User: The target is a PD40 domain-containing protein from Flavobacteriaceae, and the design is a 74-residue minibinder.

Target sequence: MRERPKAFREEINSGKWTAHPFIAPDESYLIWDSEQEDGYGDSDLYISFRQEDGSWGPAINMGPEINSKFEDNRGMVSHDGKYFFFNRIQHGKTFEESEVNIFWVNAQIIETLRKN

Starting design: MIIIDRYFPKKPTDKDYEDLAKEVLEAAEEAEKNGLGMIVIPLYGVPNEKNFDMEKLVELYSKFKEEKEKEEKQ

Predicted starting complex, target first:
């Protein structure tokens, strides 16, 4: 895992658990998953946009169209920027009984969040 | 929504990932053609992320999409 800028680490690591960072190919945004008390579920996907001064903006929960009451993690975008992938894990009574789904959605959701 | 409902083994080979990436590419084209916004890939028997390499899937998808676009221009 490549090291990230100090300011990013301070902003991102405010949660209980932060993992699986993905930086956009043009470095204009950063996605990760984190366990936050005010999130939708076991783990949620978050995004931050690079500001004009080169710093990372505030962490934004990617919202209920992406996040759920289950574990949502490992967000990534295809190299052409068109599609956003992530995992959703519904944990069962045992590890072997968990349900895992890979989601593939139009990355337009990212541009909608960007216009904040 | 398009569902890619296939078995994906616990010890996948490079070919398993290549086949899946090509299926996802076809599904993505179908979704764009029909205005659908989501593809779901259930991973039967894959209980954790260590058994599935998301980065490999995304990389292969992107590679095959670029190759297909080049072939269509010829």
């Amino acid at each position: 895992m490549r090291e990230r800028p100090k300011a990013f680490r301070e902003e991102i690591n405010s949660g209980k658990w932060t993992a699986h960072p993905f930086i956009a190919p043009d470095e204009s945004y950063l996605i990760w998953d984190s366990e936050q008390e005010d999130g939708y579920g076991d783990s949620d996907l978050y995004i931050s946009f690079r500001q004009e001064d080169g710093s990372w903006g505030p962490a934004i929960n990617m919202g209920p169209e992406i996040n759920s009451k289950f574990e949502d993690n490992r967000g990534m975008v295809s190299h052409d920027g068109k599609y956003f992938f992530f995992n959703r894990i519904q944990h069962g009574k045992t590890f072997e009984e968990s349900e895992v789904n890979i989601f593939w959605v139009n990355a337009q959701i990212i541009e909608t969040l960007r216009k904040n | 929504m398009i569902i890619i409902d296939r078995y994906f083994p616990k010890k996948p080979t490079d070919k398993d990932y290549e086949d899946l990436a090509k299926e996802v590419l076809e599904a993505a084209e179908e979704a764009e053609k029909n205005g659908l916004g989501m593809i779901v890939i259930p991973l039967y028997g894959v209980p954790n992320e260590k058994n599935f390499d998301m980065e490999k899937l995304v990389e292969l998808y992107s590679k095959f999409k670029e190759e297909k676009e080049k072939e269509e221009k010829q």

How does the binder sit?

Reply: Its second strand runs alongside a target strand, with binder Ile39, Ile41 and Leu43 making backbone hydrogen bonds to target Trp104, Ile102 and Val100. The first helix rests against the target's Tyr83 and Trp104. The second covers target Met76 and Phe85 and reaches the loop carrying His79 and Asp80. All structures and binding changes here are computed predictions, not experimental observations. Each mutant is built on the incumbent, the best design so far, and compared with it.

User: What does Glu49His do in the binder's loop?

Reply: Predicted binding is essentially unchanged, so the starting design stays. Glu49 forms a salt bridge with target Arg74, whereas histidine lies against target Val100. The bridge may be worth little, or the new packing may make up for it.

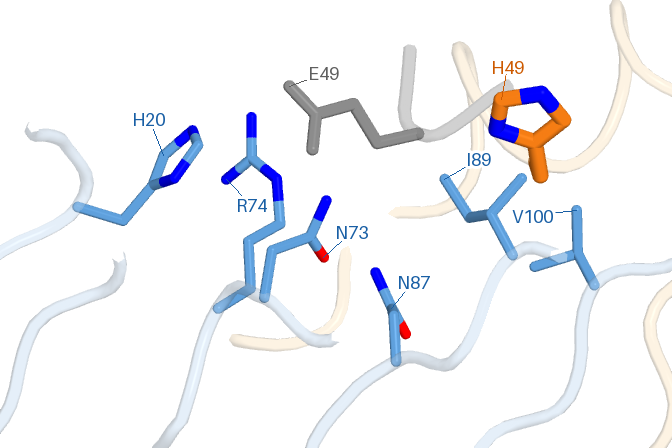
Glu49His near target Arg74 and Val100, with the old side chain gray, the new one orange and target residues blue. These views use one predicted model apiece and draw its polar contacts as dashes; the text goes by what most predictions agree on, which may be fewer bonds.

User: What about Pro42Leu with Phe52His?

Reply: This mutant ranks lower. Pro42, in the pairing strand, only grazes target Val100 and Asn101, while Phe52, in a loop, rests on target Ile102. The model cannot place the mutant reliably. Polar histidine may suit that greasy spot less than phenylalanine, but either mutation could be responsible.

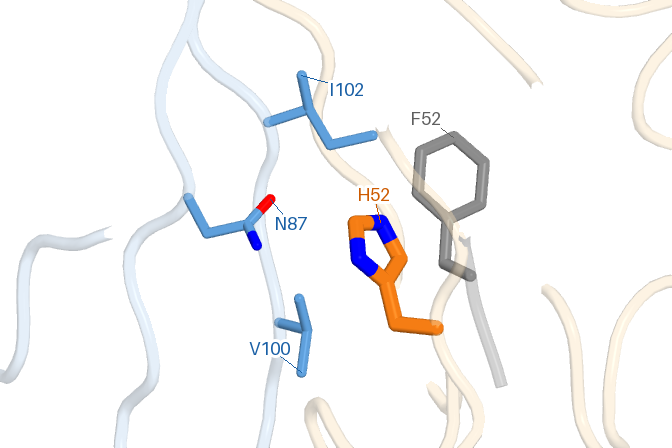
Phe52His with target Asn87, Val100 and Ile102.

User: And Ile41Tyr, in the pairing strand?

Reply: It comes out behind in the prediction. Ile41 both pairs with the backbone of target Ile102 and presses against its side chain. With tyrosine, the binder's position becomes uncertain. A long aromatic side chain may not fit where compact, strand-favoring isoleucine does.

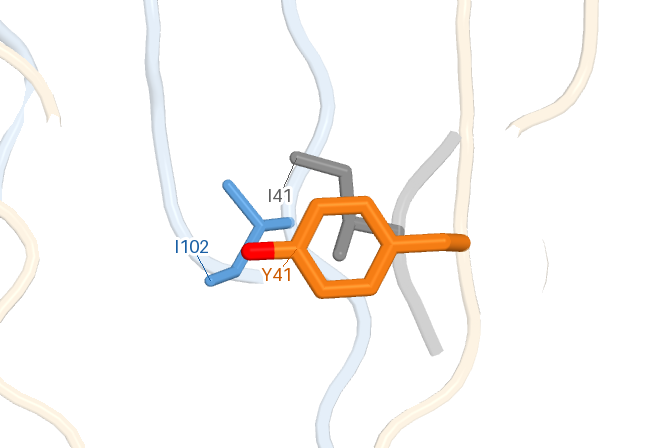
Ile41Tyr beside target Ile102.

User: How does Ile39Tyr with Leu57Pro fare?

Reply: It is far less likely to bind, by the model. Ile39 pairs with and leans on target Trp104, while Leu57, in the second helix, has no lasting target contact. No dependable arrangement emerges. Proline could break the helix and tyrosine could crowd the strand, and the two effects cannot be separated.

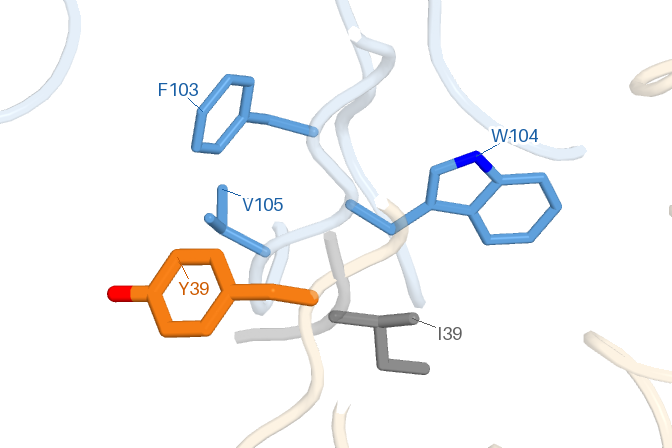
Ile39Tyr with target Phe103, Trp104 and Val105.

User: What if the second helix carries Tyr61Met?

Reply: Predicted binding is reduced. Tyr61 nestles against target Ser78, Tyr83 and Trp104, and the methionine mutant has no well-defined placement. Methionine is hydrophobic too, but a flexible chain is probably a poor substitute for a flat ring among those aromatics.

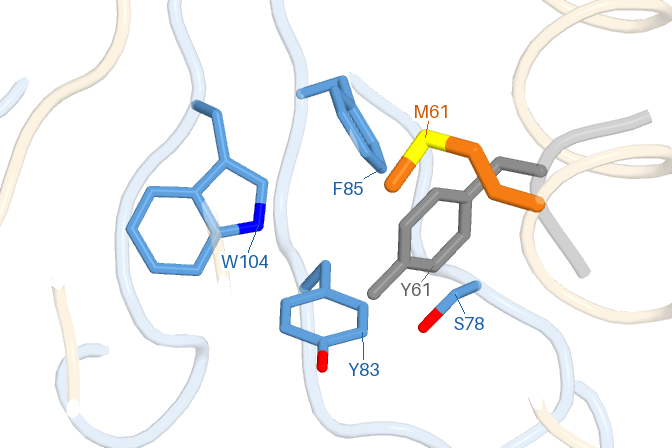
Tyr61Met among target Ser78, Tyr83, Phe85 and Trp104.

User: How about Ala28Ser with Glu55Lys?

Reply: The pair ranks far higher and becomes the incumbent. In the first helix, Ala28 touches target Tyr83 and Trp104, and serine keeps only Trp104. In the second, Lys55 lies on target Met76, as glutamate did. Binder Ala31 now meets Trp104 and Lys65 meets Tyr83, though binder Glu69 comes near the like-charged target Asp80. The helices may seat better, or the charge reversal may suit this acidic target. Neither mutation can be credited alone.

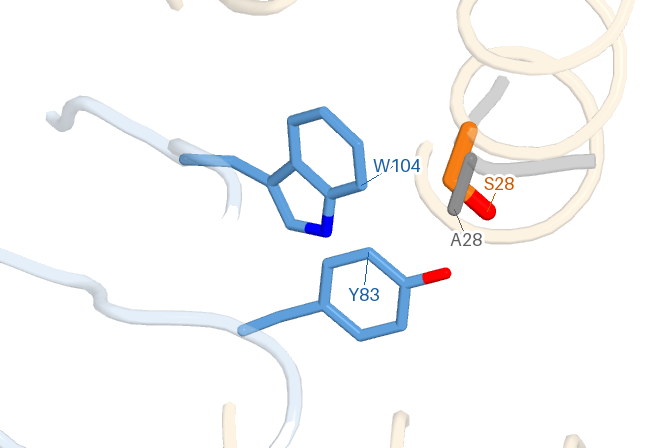
Ala28Ser beside target Tyr83 and Trp104.

User: With Ser28 and Lys55 carried forward, what do Ile41Pro and Lys50Met do?

Reply: Predicted binding drops sharply, and the model settles on no clear complex. Lys50 is a loop residue without a persistent target contact, whereas Ile41 pairs with target Ile102. Proline lacks the backbone NH used in strand pairing, which makes it the likelier cause, although the mutations come together.

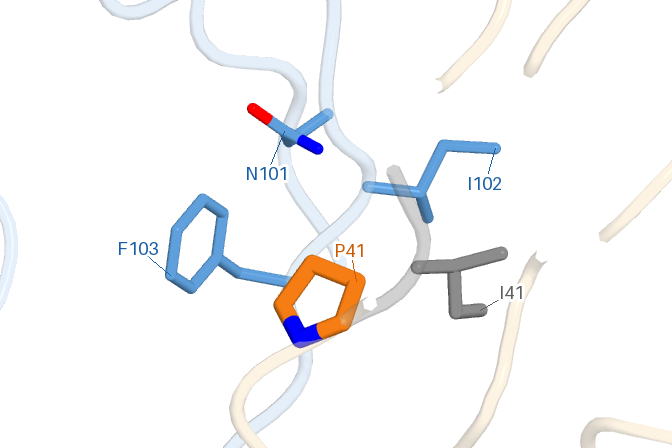
Ile41Pro opposite target Asn101, Ile102 and Phe103.

User: What happens with Glu66Gln, in the second helix?

Reply: It falls far behind in the prediction. Glu66 only brushes target His79, and glutamine makes no consistent contact. The first helix also shifts: binder Ser28 and Ala31 leave target Trp104, while Val24 and Ile41 meet it. The local contacts do not explain so large a loss.

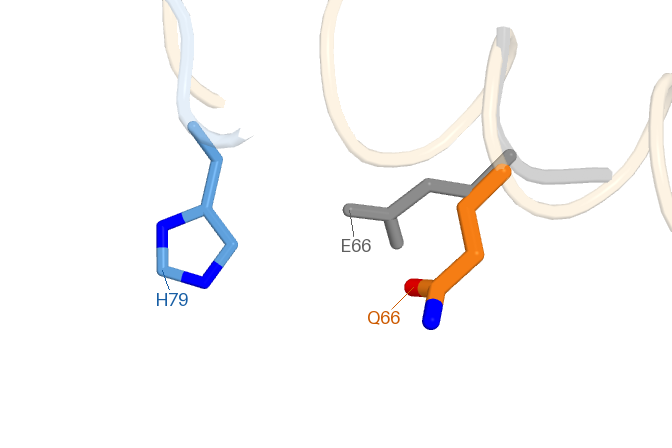
Glu66Gln near target His79.

User: And Val58Leu together with Tyr61Leu?

Reply: That mutant ranks far lower and cannot be positioned with confidence. Val58 sits on target Met76 and Phe85. In the incumbent, Tyr61 contacts target Ser78, Tyr83, Phe85 and Trp104, also hydrogen bonding to the last. Losing its ring and hydroxyl plausibly hurts, as with methionine, but the larger residue at 58 may contribute.

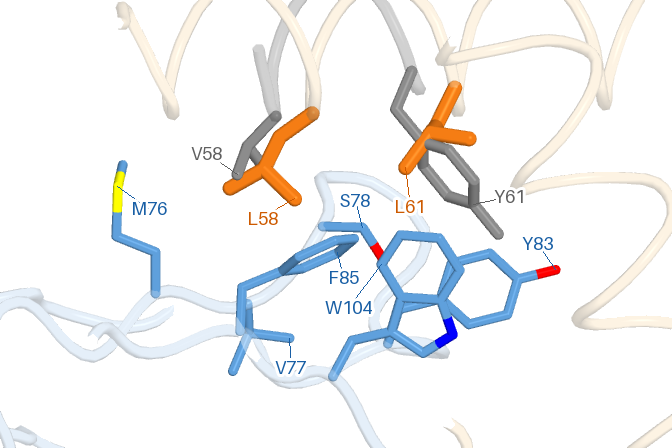
Val58Leu and Tyr61Leu facing target Met76, Ser78, Tyr83, Phe85 and Trp104.

User: What does Val46Ile do in the loop?

Reply: The model finds it much less likely to bind. Val46 has no regular target contact, and isoleucine just skims target Ser98 and Val100. Binder Ser28 moves from target Trp104 to Tyr83, while Ala31 loses Trp104 and Glu32 stops packing on Tyr83. Why one extra carbon should do this is unclear.

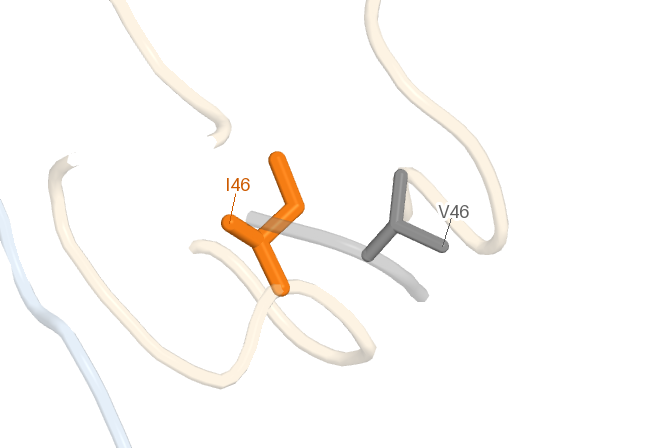
Val46Ile, with no target residue close enough to be drawn.

User: How does Glu32Pro compare?

Reply: It ranks lower. Glu32, in the first helix, hydrogen bonds to target Tyr83 and lies against its ring, and proline does neither. Target Trp104 exchanges binder Ser28 and Ala31 for Val24 and Ala27, suggesting that the helix slips once that anchor is gone.

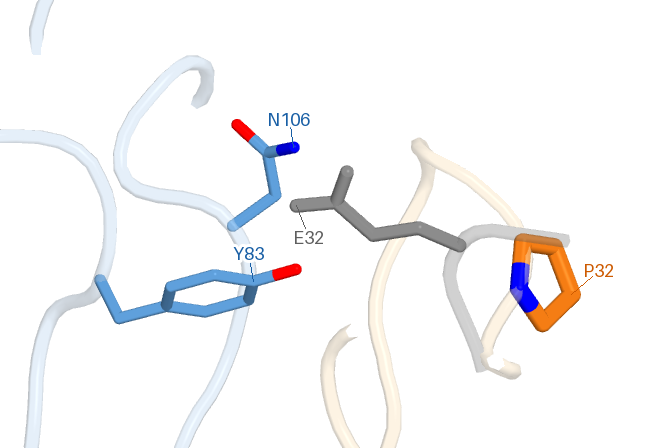
Glu32Pro near target Tyr83 and Asn106.

User: And Glu32Tyr at the same position?

Reply: Predicted binding is greatly reduced. Tyrosine hardly reaches target Tyr83, and the hydrogen bond disappears. Binder Lys65 also leaves Tyr83, and Tyr61 no longer rests on target Trp104. Both substitutions suggest that this spot favors glutamate's reach and hydrogen-bonding carboxylate.

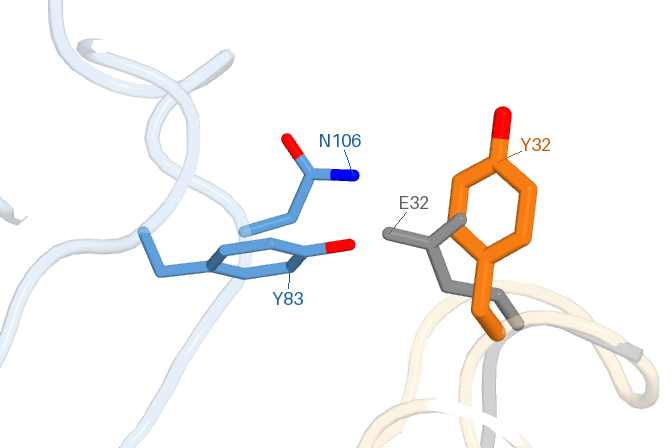
Glu32Tyr near target Tyr83 and Asn106.

User: What about Ala31Gly with Phe52Trp?

Reply: They come out far behind in the prediction. Glycine gives up Ala31's contact with target Trp104, while tryptophan keeps Phe52's with target Ile102. Binder Ile39 loses its backbone bond to Trp104, and Tyr61 loses hold of that residue too. A floppier helix or an oversized loop residue could each disturb the fit.

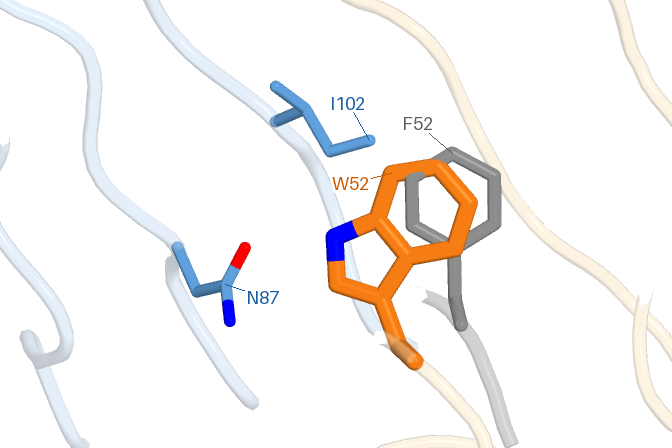
Phe52Trp beside target Asn87 and Ile102.

User: What if Lys65Glu reverses a charge in the second helix?

Reply: The mutant ranks far lower. Lys65 forms a salt bridge with target Asp80 and lies along Tyr83, despite the nearby positive charge of target Lys82. Glutamate loses the bridge and the packing and sets acid beside acid, so repulsion is a likely cause. Binder Tyr61 also comes away from target Trp104.

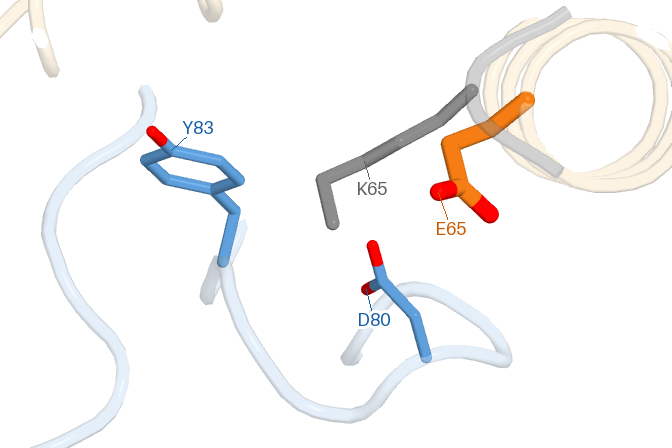
Lys65Glu with target Asp80 and Tyr83.

User: How does Glu66Ser fare?

Reply: It is far less likely to bind, by the model. The faint contact with target His79 goes, as does the packing of binder Met54 on target Met76 and of Tyr61 on target Trp104. Glutamine and serine both remove a negative charge, which might help steady the binder's helix, but the contacts do not establish that.

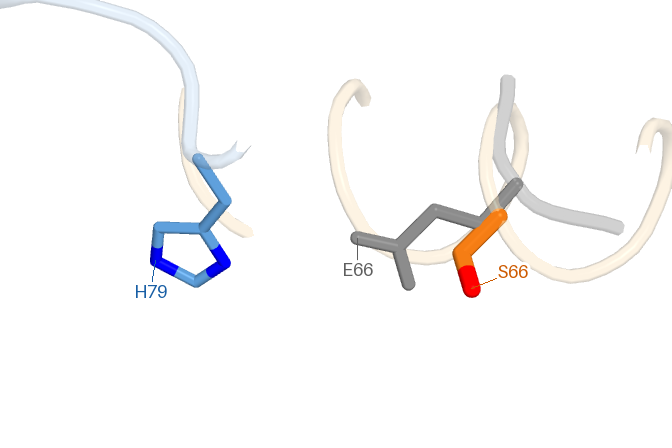
Glu66Ser near target His79.

User: And Glu32Leu with Leu43Trp?

Reply: Predicted binding falls steeply, with no trustworthy placement. Leucine cannot make Glu32's hydrogen bond to target Tyr83. Leu43 pairs with target Val100 and touches Ile102, where tryptophan may be too bulky. Either change could account for the loss.

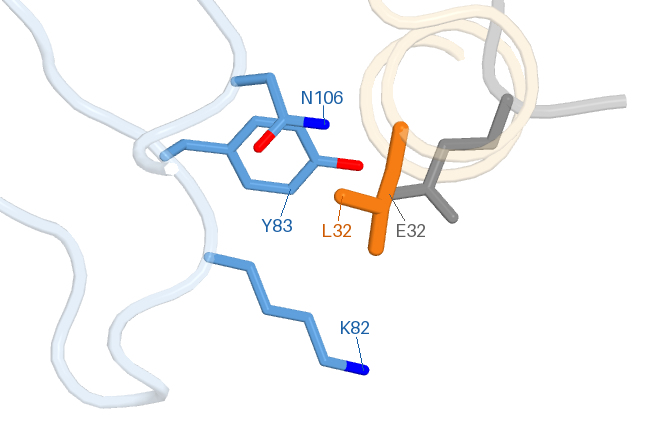
Glu32Leu with target Lys82, Tyr83 and Asn106.

User: What does Val24Gln do in the first helix?

Reply: It ranks far lower, and where it would sit is uncertain. In the incumbent, Val24 only lightly touches target Phe85 and Trp104. A longer, polar side chain may fit poorly beside those rings or upset the binder's own core.

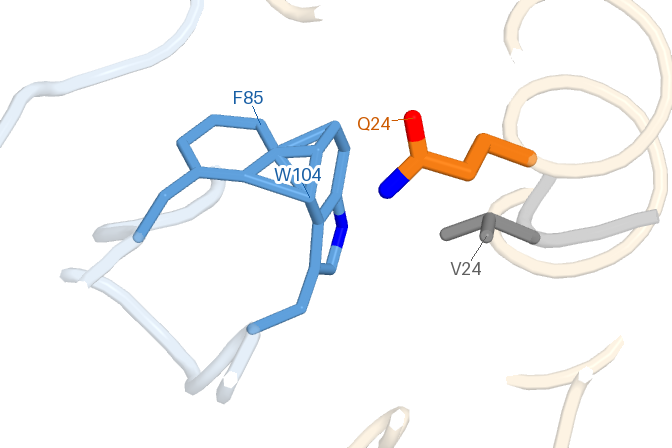
Val24Gln near target Phe85 and Trp104.

User: How about Pro42Tyr, in the pairing strand?

Reply: Predicted binding is improved, and this mutant becomes the incumbent. Proline scarcely meets target Val100 and Asn101, whereas tyrosine lies against Asn101. Binder Val40 gives up Asn101, and Tyr61 stops packing on target Trp104 but keeps its hydrogen bond. Tyrosine probably helps by covering more surface and suiting a strand better. Leucine here came only with Phe52His, so its own effect is unknown.

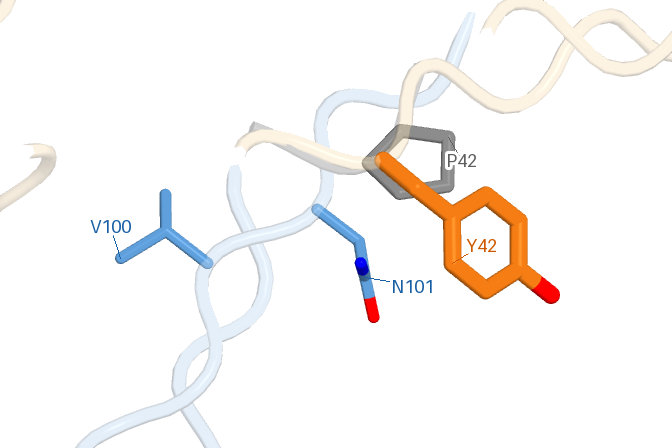
Pro42Tyr beside target Val100 and Asn101.

User: Which design is best overall?

Reply: The one carrying Ala28Ser, Pro42Tyr and Glu55Lys. It ranks far higher than the start, and its interface is predicted with confidence.

Final design: MIIIDRYFPKKPTDKDYEDLAKEVLEASEEAEKNGLGMIVIYLYGVPNEKNFDMKKLVELYSKFKEEKEKEEKQ

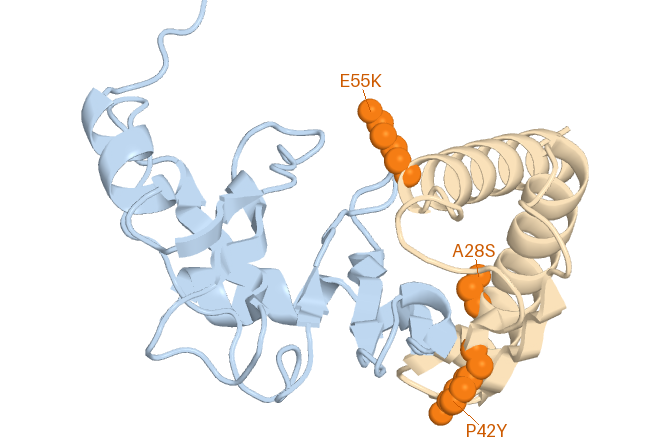
The final complex, with the target pale blue, the binder pale orange and side chains that differ from the start as orange spheres.

User: What does this target want from a binder?

Reply: The predictions favor a strand paired with target Val100, Ile102 and Trp104, with aliphatic side chains at binder positions 39, 41 and 43, and tyrosine at 42 against target Asn101. Binder Met38 and Val40 cover target Phe103, and Phe52 adds to the hydrophobic cover on Ile102.

On the first helix, they favor small residues at 28 and 31 against target Trp104, and Glu32 hydrogen bonded to target Tyr83. On the second, they favor hydrophobic Met54 and Val58 over target Met76 and Phe85, Tyr61 among the aromatic rings, Ser62 bonded to the backbone of target His79, and positive Lys65 facing target Asp80. Ser28 and Lys55 are supported only as a pair, and position 49 tolerates histidine.

The predictions disfavor tyrosine at 41, an acid at 65, and losing Glu32 or Tyr61. Proline in the paired strand or the helices also looks risky, though it mostly appears alongside other mutations. Val24, Val46 and Glu66 are best kept: they make little or no target contact, yet every replacement tried ranks far lower.